User: The target is a bacterial SRPBCC domain-containing protein: MNKLKFSITINASKARVWDTMLNDATYRIWTEAFAPGCYYVGDWSEGSKILFLASRETGDSGMVSRIKENRLHEYISIEHLGMVENGKEDTTSDAIKEWAGVLENYTFKDVNGITELFIEMDSNEEYSDMFNDMWPKALTKLKELSESN

The starting binder is a nanobody: QVQLQESGGGTVQPGGSLKLSCSAAPELSGKLKEMGWFRQAPGQEREFVAGIVLPFGITYYADSVKGRFTISRDNAMNAVYLQMNSVKAEDTAVYYCAAGKRPSWYIDTDDVDYWGQGTQVTVSS

The predicted pose of the binder on its target:
Amino acid sequence: MNKLKFSITINASKARVWDTMLNDATYRIWTEAFAPGCYYVGDWSEGSKILFLASRETGDSGMVSRIKENRLHEYISIEHLGMVENGKEDTTSDAIKEWAGVLENYTFKDVNGITELFIEMDSNEEYSDMFNDMWPKALTKLKELSESN
Amino acid sequence: QVQLQESGGGTVQPGGSLKLSCSAAPELSGKLKEMGWFRQAPGQEREFVAGIVLPFGITYYADSVKGRFTISRDNAMNAVYLQMNSVKAEDTAVYYCAAGKRPSWYIDTDDVDYWGQGTQVTVSS
Repeated sequence: MNKLKFSITINASKARVWDTMLNDATYRIWTEAFAPGCYYVGDWSEGSKILFLASRETGDSGMVSRIKENRLHEYISIEHLGMVENGKEDTTSDAIKEWAGVLENYTFKDVNGITELFIEMDSNEEYSDMFNDMWPKALTKLKELSESN
Repeated sequence: QVQLQESGGGTVQPGGSLKLSCSAAPELSGKLKEMGWFRQAPGQEREFVAGIVLPFGITYYADSVKGRFTISRDNAMNAVYLQMNSVKAEDTAVYYCAAGKRPSWYIDTDDVDYWGQGTQVTVSS
């Protein structure tokens, strides 16, 4: 497991960036870089189970996760537990075990009224090129949305 | 022993539908990071059709099939499917399942670790 790190500076408050990142309407927009039709089912409260899904013709699929830690406007830690296919969770298959317990962490820091957002996620090296392409695109869109007021 | 097994090929009328299947051998369970389909018409080079990154389900399509073909997967079965709708005469080809241990945004034949033996799709005129 390698740790991938991404960051972006956003000319908006931590509260604005947080809201833009988590709210249903804007979440669907900035996450398009990962897959068409991304959305979530559940909530972001600490300890909550949350599904990160993408729309497919053959049924929605994605990740089963839980919010490991939530410190409002400061930090979110997401623990990935497995995959969902058409409403059925899989946390035990060999393909899924590689990802069980992987963390995706977001840190929001205020720098003179501007937000520095840091993402740290566990990943196998095989996926590094894919995520290195996706994350900058997603974060650029999040910045655009957060700043468009 | 066959590592990838295709099925579902056959003859279909223009505008019709056909579903191809590809199953990976059990010993490959959890090792494949991308599966997909290429096709080869007589006298042509093998060309990419569709791919899916495992286990996340991120899909790619050649421009010539977007909106008509859909790739999907069954992680528990180590299987991928190609639903071919609104087929055209130019879709006539041998369709090959392909799989790799490393995902790519672009399918490169040099990155393919396993090839199926191919299944014929013929769009009748």

Where does it sit?

Model: All structures and binding effects here are computed, not measured. Numbering runs sequentially along each chain, without an antibody scheme.

The binder's CDR2 and CDR3 loops cover a largely helical patch rich in methionines and aromatics, including target M83, W99, Y127, M130, F131 and M134. Acidic target residues such as E85, E98 and E126 border it.

User: Binder K33, in CDR1, forms a salt bridge with target E98 and lies against Y127. What does K33R do?

Model: It is predicted to weaken binding greatly, and the variant has no reliable placement on the target. Arginine keeps the charge, so its broader tip may be the difficulty.

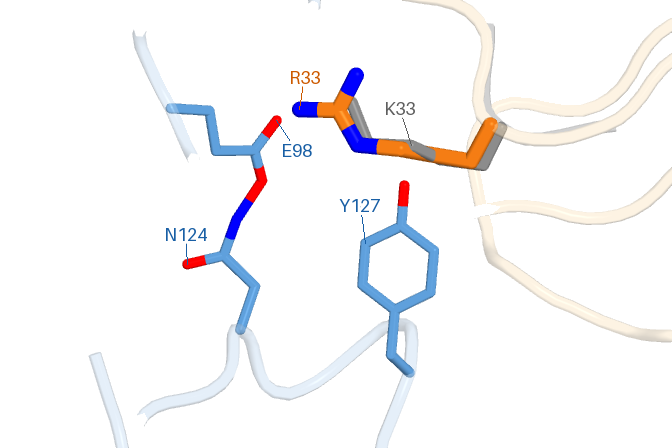
K33R is shown near target E98, N124 and Y127, with the old side chain gray, the new one orange and target residues blue. These views use one predicted model apiece and draw its polar contacts as dashes; the text counts only contacts that most of the models share.

User: In CDR2, F56 touches target M63, M83, W99, Y127, M130 and F131, while binder I58 meets M130. What about F56D with I58V?

Model: The pair comes out far behind in the prediction, with no dependable binding geometry. Burying a charged aspartate among nonpolar groups is probably costly, though the two mutations are not separated here.

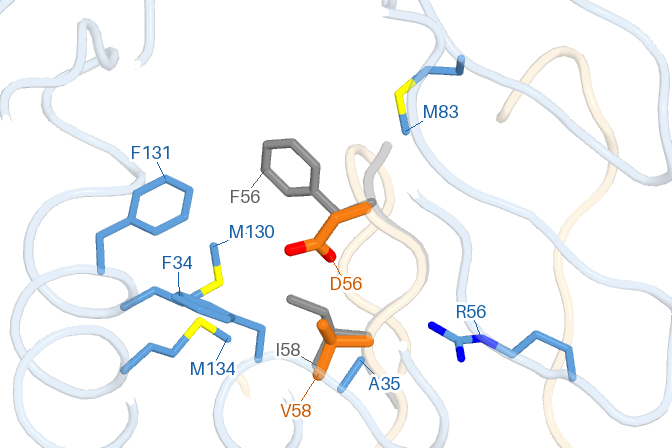
F56D and I58V appear with target residues including M83, M130, F131 and M134.

User: Suppose that same ring changes through F56V, together with G30S at a CDR1 position lacking steady target contact.

Model: This is predicted to be very harmful, leaving the binder's position uncertain. Valine is nonpolar but may be too short to fill the ring's space. G30S could also contribute by altering its loop.

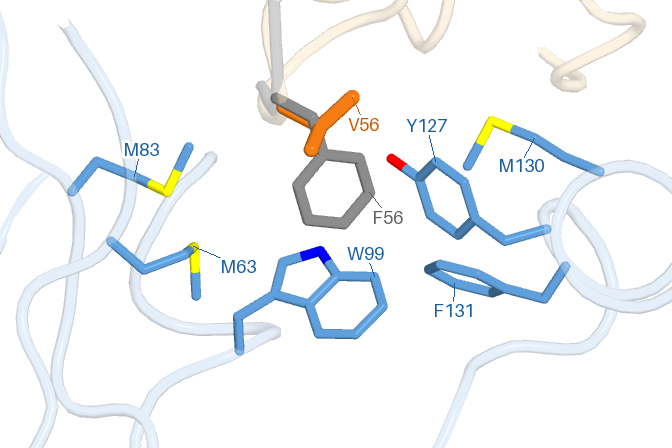
F56V is drawn among target M63, M83, W99, Y127, M130 and F131.

User: K101 in CDR3 only grazes target E126. How does K101L fare?

Model: It falls far behind the running best in the prediction, and no convincing complex emerges. So faint a contact does not explain that. The lysine might support the loop's shape or complement the target's acidic surface.

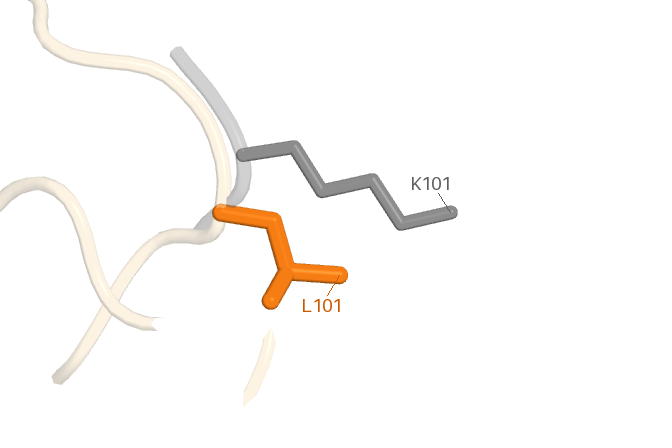
K101L is shown with no target residue close enough to be drawn.

User: P55 in CDR2 rests against target M83 and W99. What happens with P55K?

Model: Predicted binding weakens sharply, and the new contacts cannot be assigned with confidence. A charged amine probably suits these nonpolar neighbors poorly.

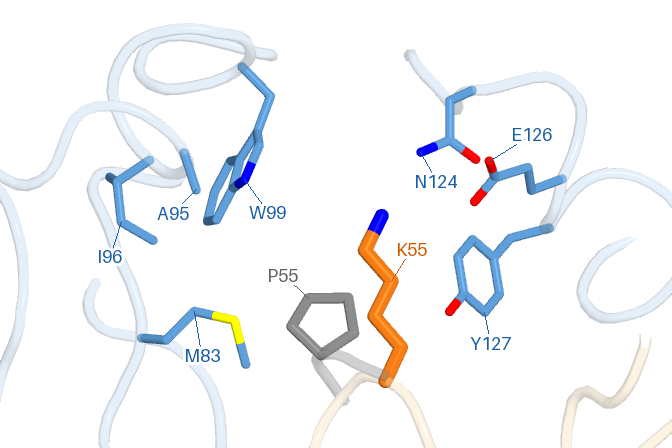
P55K appears with target residues including M83, I96, W99 and Y127.

User: And P55L, at that same contact with target M83 and W99?

Model: It is predicted to strengthen binding and becomes the running best. Leucine keeps both contacts and reaches target Y127, plausibly filling the nonpolar space more fully. The gain comes despite losses elsewhere: binder K33's salt bridge to target E98, binder L54's backbone hydrogen bond to Y127, and binder W105's contact with M130.

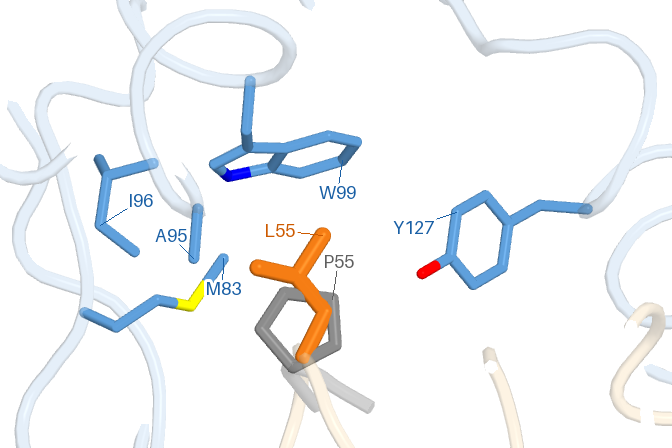
P55L is shown beside target M83, A95, I96, W99 and Y127.

User: In that design, P103 in CDR3 touches target Y127 and M130. What does P103A do?

Model: This variant comes out ahead in the prediction, so P103A is carried forward with P55L. Alanine retains both contacts and adds a backbone-to-backbone hydrogen bond with target E126, while binder W105 gains contact with M130 and M134. Unlike proline, alanine has a backbone NH and no constraining ring, which may let the loop settle against the helix.

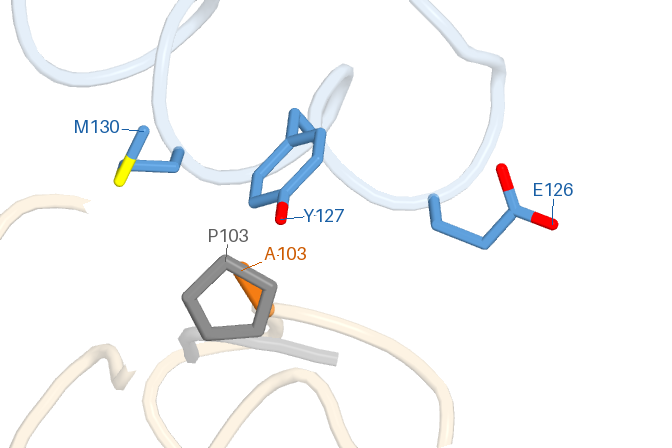
P103A is drawn with target E126, Y127 and M130.

User: Binder F56 still sits in its methionine and aromatic pocket, and its backbone hydrogen-bonds to target R56. What about F56A?

Model: A large loss of binding is predicted, with no trustworthy placement. This mutation isolates position 56 and suggests that the ring is an anchor, consistent with the aspartate and valine variants. A methyl group would leave most of the pocket empty.

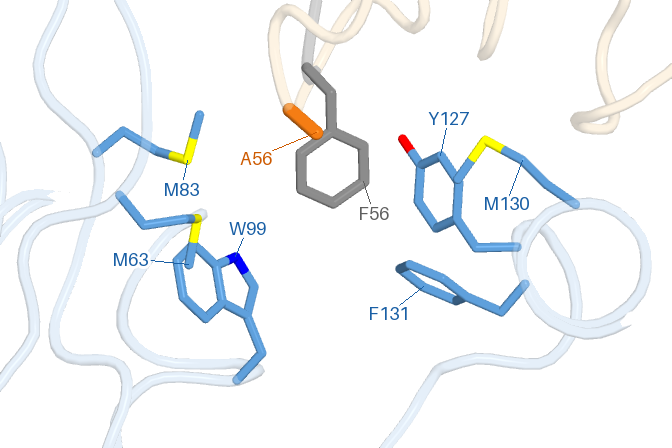
F56A appears among target M63, M83, W99, Y127, M130 and F131.

User: Binder I58 now lies against target M130 and M134. How does I58M compare?

Model: It is predicted to be harmful, so isoleucine stays. Methionine touches target M134 but loses M130. A branched, less flexible side chain may be better at holding both.

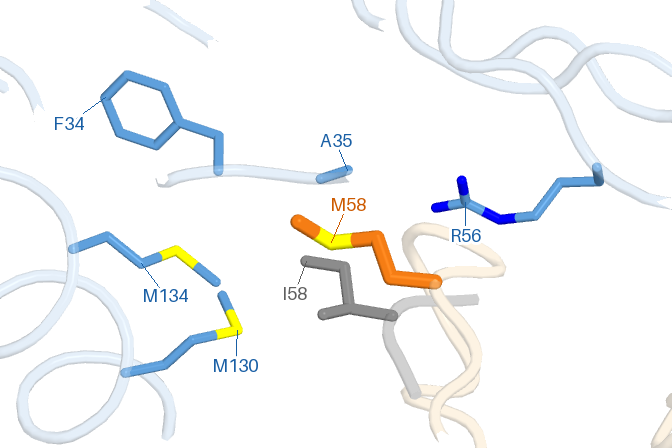
I58M is shown with target residues including F34, M130 and M134.

User: The backbone of G57 in CDR2 hydrogen-bonds to target R56, and W105 in CDR3 covers target M130 and M134. What do G57V and W105Y do together?

Model: They are predicted to be helpful, and both join the running best. Binder V57 trades the hydrogen bond for contact with target S61, while binder Y105 keeps both methionine contacts. Added packing at 57 or a better fit at 105 could be responsible, but neither mutation can be credited alone.

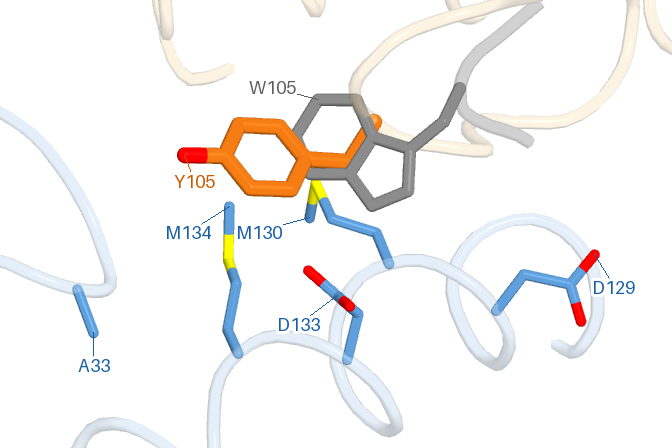
W105Y is drawn near target A33, D129, M130, D133 and M134.

User: Binder A103 now makes backbone hydrogen bonds with target E126 and M130, and nestles against Y127 and M130. What about A103V?

Model: Valine comes out behind in the prediction. It keeps the packing and the bond to target E126, but loses the bond to M130. Its branching may hold the backbone away from the helix.

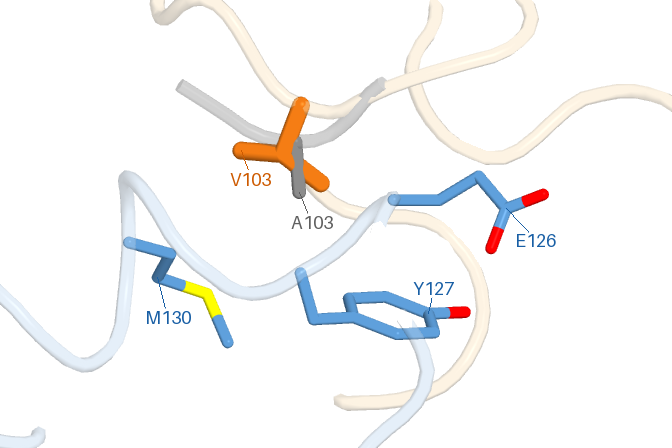
A103V appears beside target E126, Y127 and M130.

User: Binder Y105 lies over target M130 and M134. What does Y105T change?

Model: It is predicted to be harmless but no real gain, so tyrosine stays. Threonine touches both methionines, and binder K33 regains its salt bridge with target E98. An aromatic ring seems dispensable at 105.

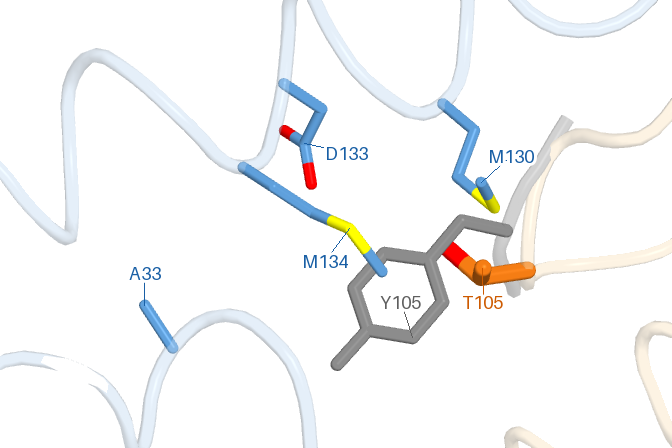
Y105T is shown with target A33, M130, D133 and M134.

User: In the running best, L55 leans on target W99. How does L55T do?

Model: The mutation is predicted to weaken binding. Threonine gives up target W99 for a hydrogen bond to Y127, and binder T70 gains one to target E57. These polar contacts apparently do not repay the lost nonpolar packing.

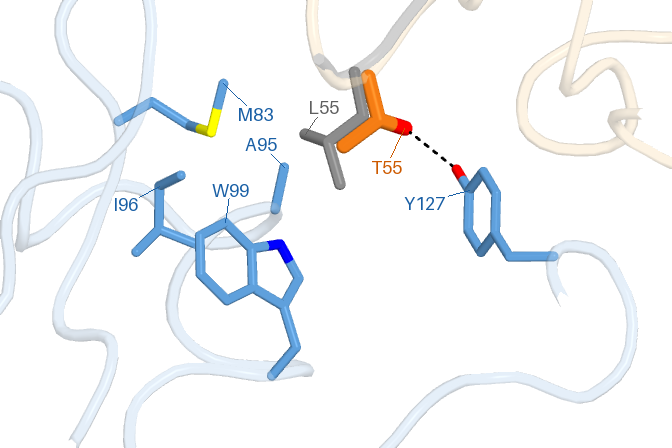
L55T is drawn near target M83, A95, I96, W99 and Y127.

User: Binder K33 touches target E126 and Y127. R102 in CDR3 contacts target E126, hydrogen-bonds to the E125 backbone and forms a salt bridge with D129. What about K33Y with R102M?

Model: The prediction puts this variant far behind, without a credible bound arrangement. Both mutations remove positive charge beside acidic target residues, a likely cost, although their shares are unknown.

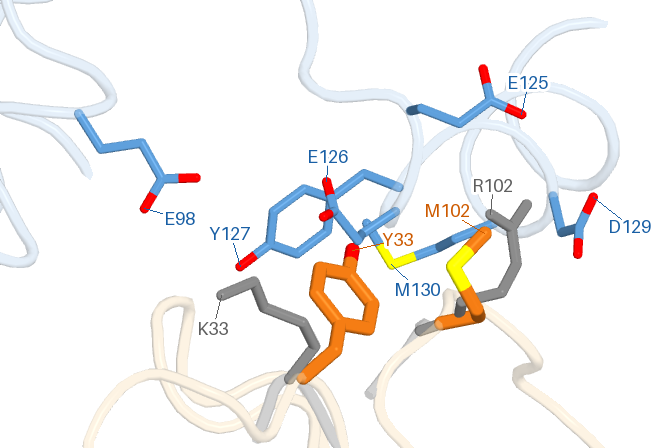
K33Y and R102M appear with target residues including E98, E125, E126 and D129.

User: What if L55Y, at the binder's contact with target W99, accompanies A103N, where its backbone bonds to target E126 and M130?

Model: Together they are predicted to be very harmful, and the interface cannot be modelled reliably. Either larger side chain might crowd its neighbors, and this variant alone cannot say which.

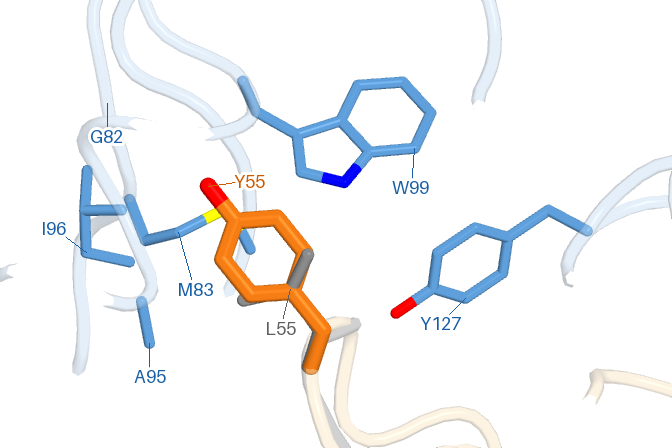
L55Y is shown with target residues including M83, I96, W99 and Y127.

User: And L55Y alone, replacing the leucine against target W99?

Model: Predicted binding is about unchanged, and leucine stays. Tyrosine touches target H80, M83, I96 and W99 and hydrogen-bonds to H80. Binder F56 exchanges target M83 for M63, and binder T70 gains a hydrogen bond to target E57.

Position 55 thus seems to accept a large ring that preserves nonpolar packing. That points to A103N, alone or in combination, as the trouble in the previous variant.

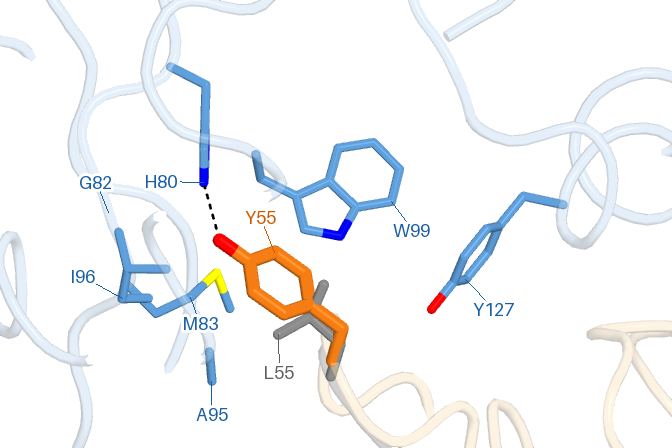
L55Y is drawn with target residues including H80, M83, I96 and W99.

User: Binder R102 engages target E125, E126 and D129, while S104 in the same loop just brushes D129 and M130. What do R102I and S104F do?

Model: They come out behind the running best in the prediction. Binder I102 keeps only the contact with target E126, and binder F104 rests on D129. Elsewhere in the binder, M77 gains target A95, F56 loses M83, and A103 loses its packing against M130. Losing arginine's salt bridge and hydrogen bond is a plausible cause, but the added ring may also shift the loop.

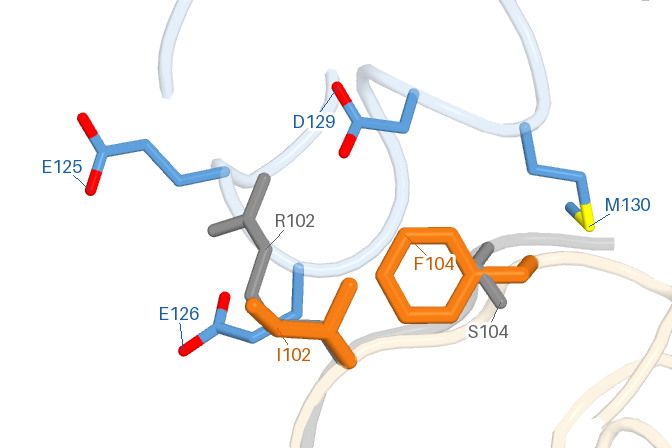
R102I and S104F appear beside target E125, E126, D129 and M130.

User: Which design is best overall?

Model: The one carrying P55L, G57V, P103A and W105Y: QVQLQESGGGTVQPGGSLKLSCSAAPELSGKLKEMGWFRQAPGQEREFVAGIVLLFVITYYADSVKGRFTISRDNAMNAVYLQMNSVKAEDTAVYYCAAGKRASYYIDTDDVDYWGQGTQVTVSS

It comes out far ahead of the start in the prediction, with moderate confidence in its modelled interface.

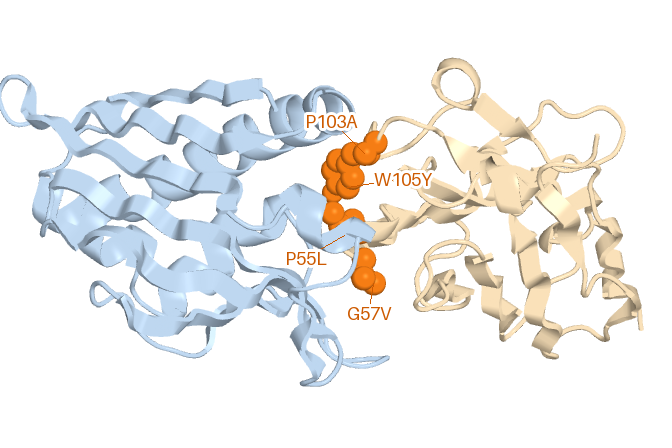
The final complex shows the target in pale blue and the binder in pale orange, with side chains that differ from the start as orange spheres.

User: What does this target want from a binder?

Model: The predictions favor a nonpolar CDR2 core: F56 in the pocket around target W99, Y127 and F131, leucine or tyrosine at binder 55 against W99, and isoleucine at binder 58 spanning M130 and M134. In CDR3, they favor a small alanine at 103, whose backbone can bond to the target helix. Binder 105 accepts tyrosine or threonine, and valine at 57 is favored as part of a pair with W105Y.

At the acidic rim, the favored binder keeps K33 and K101, along with R102 paired to target D129 and framework R73 paired to target E85. The predictions argue against shrinking binder F56, putting lysine or threonine at 55, enlarging A103, or removing the loops' positive charges. At K33, even arginine is predicted to be a poor substitute.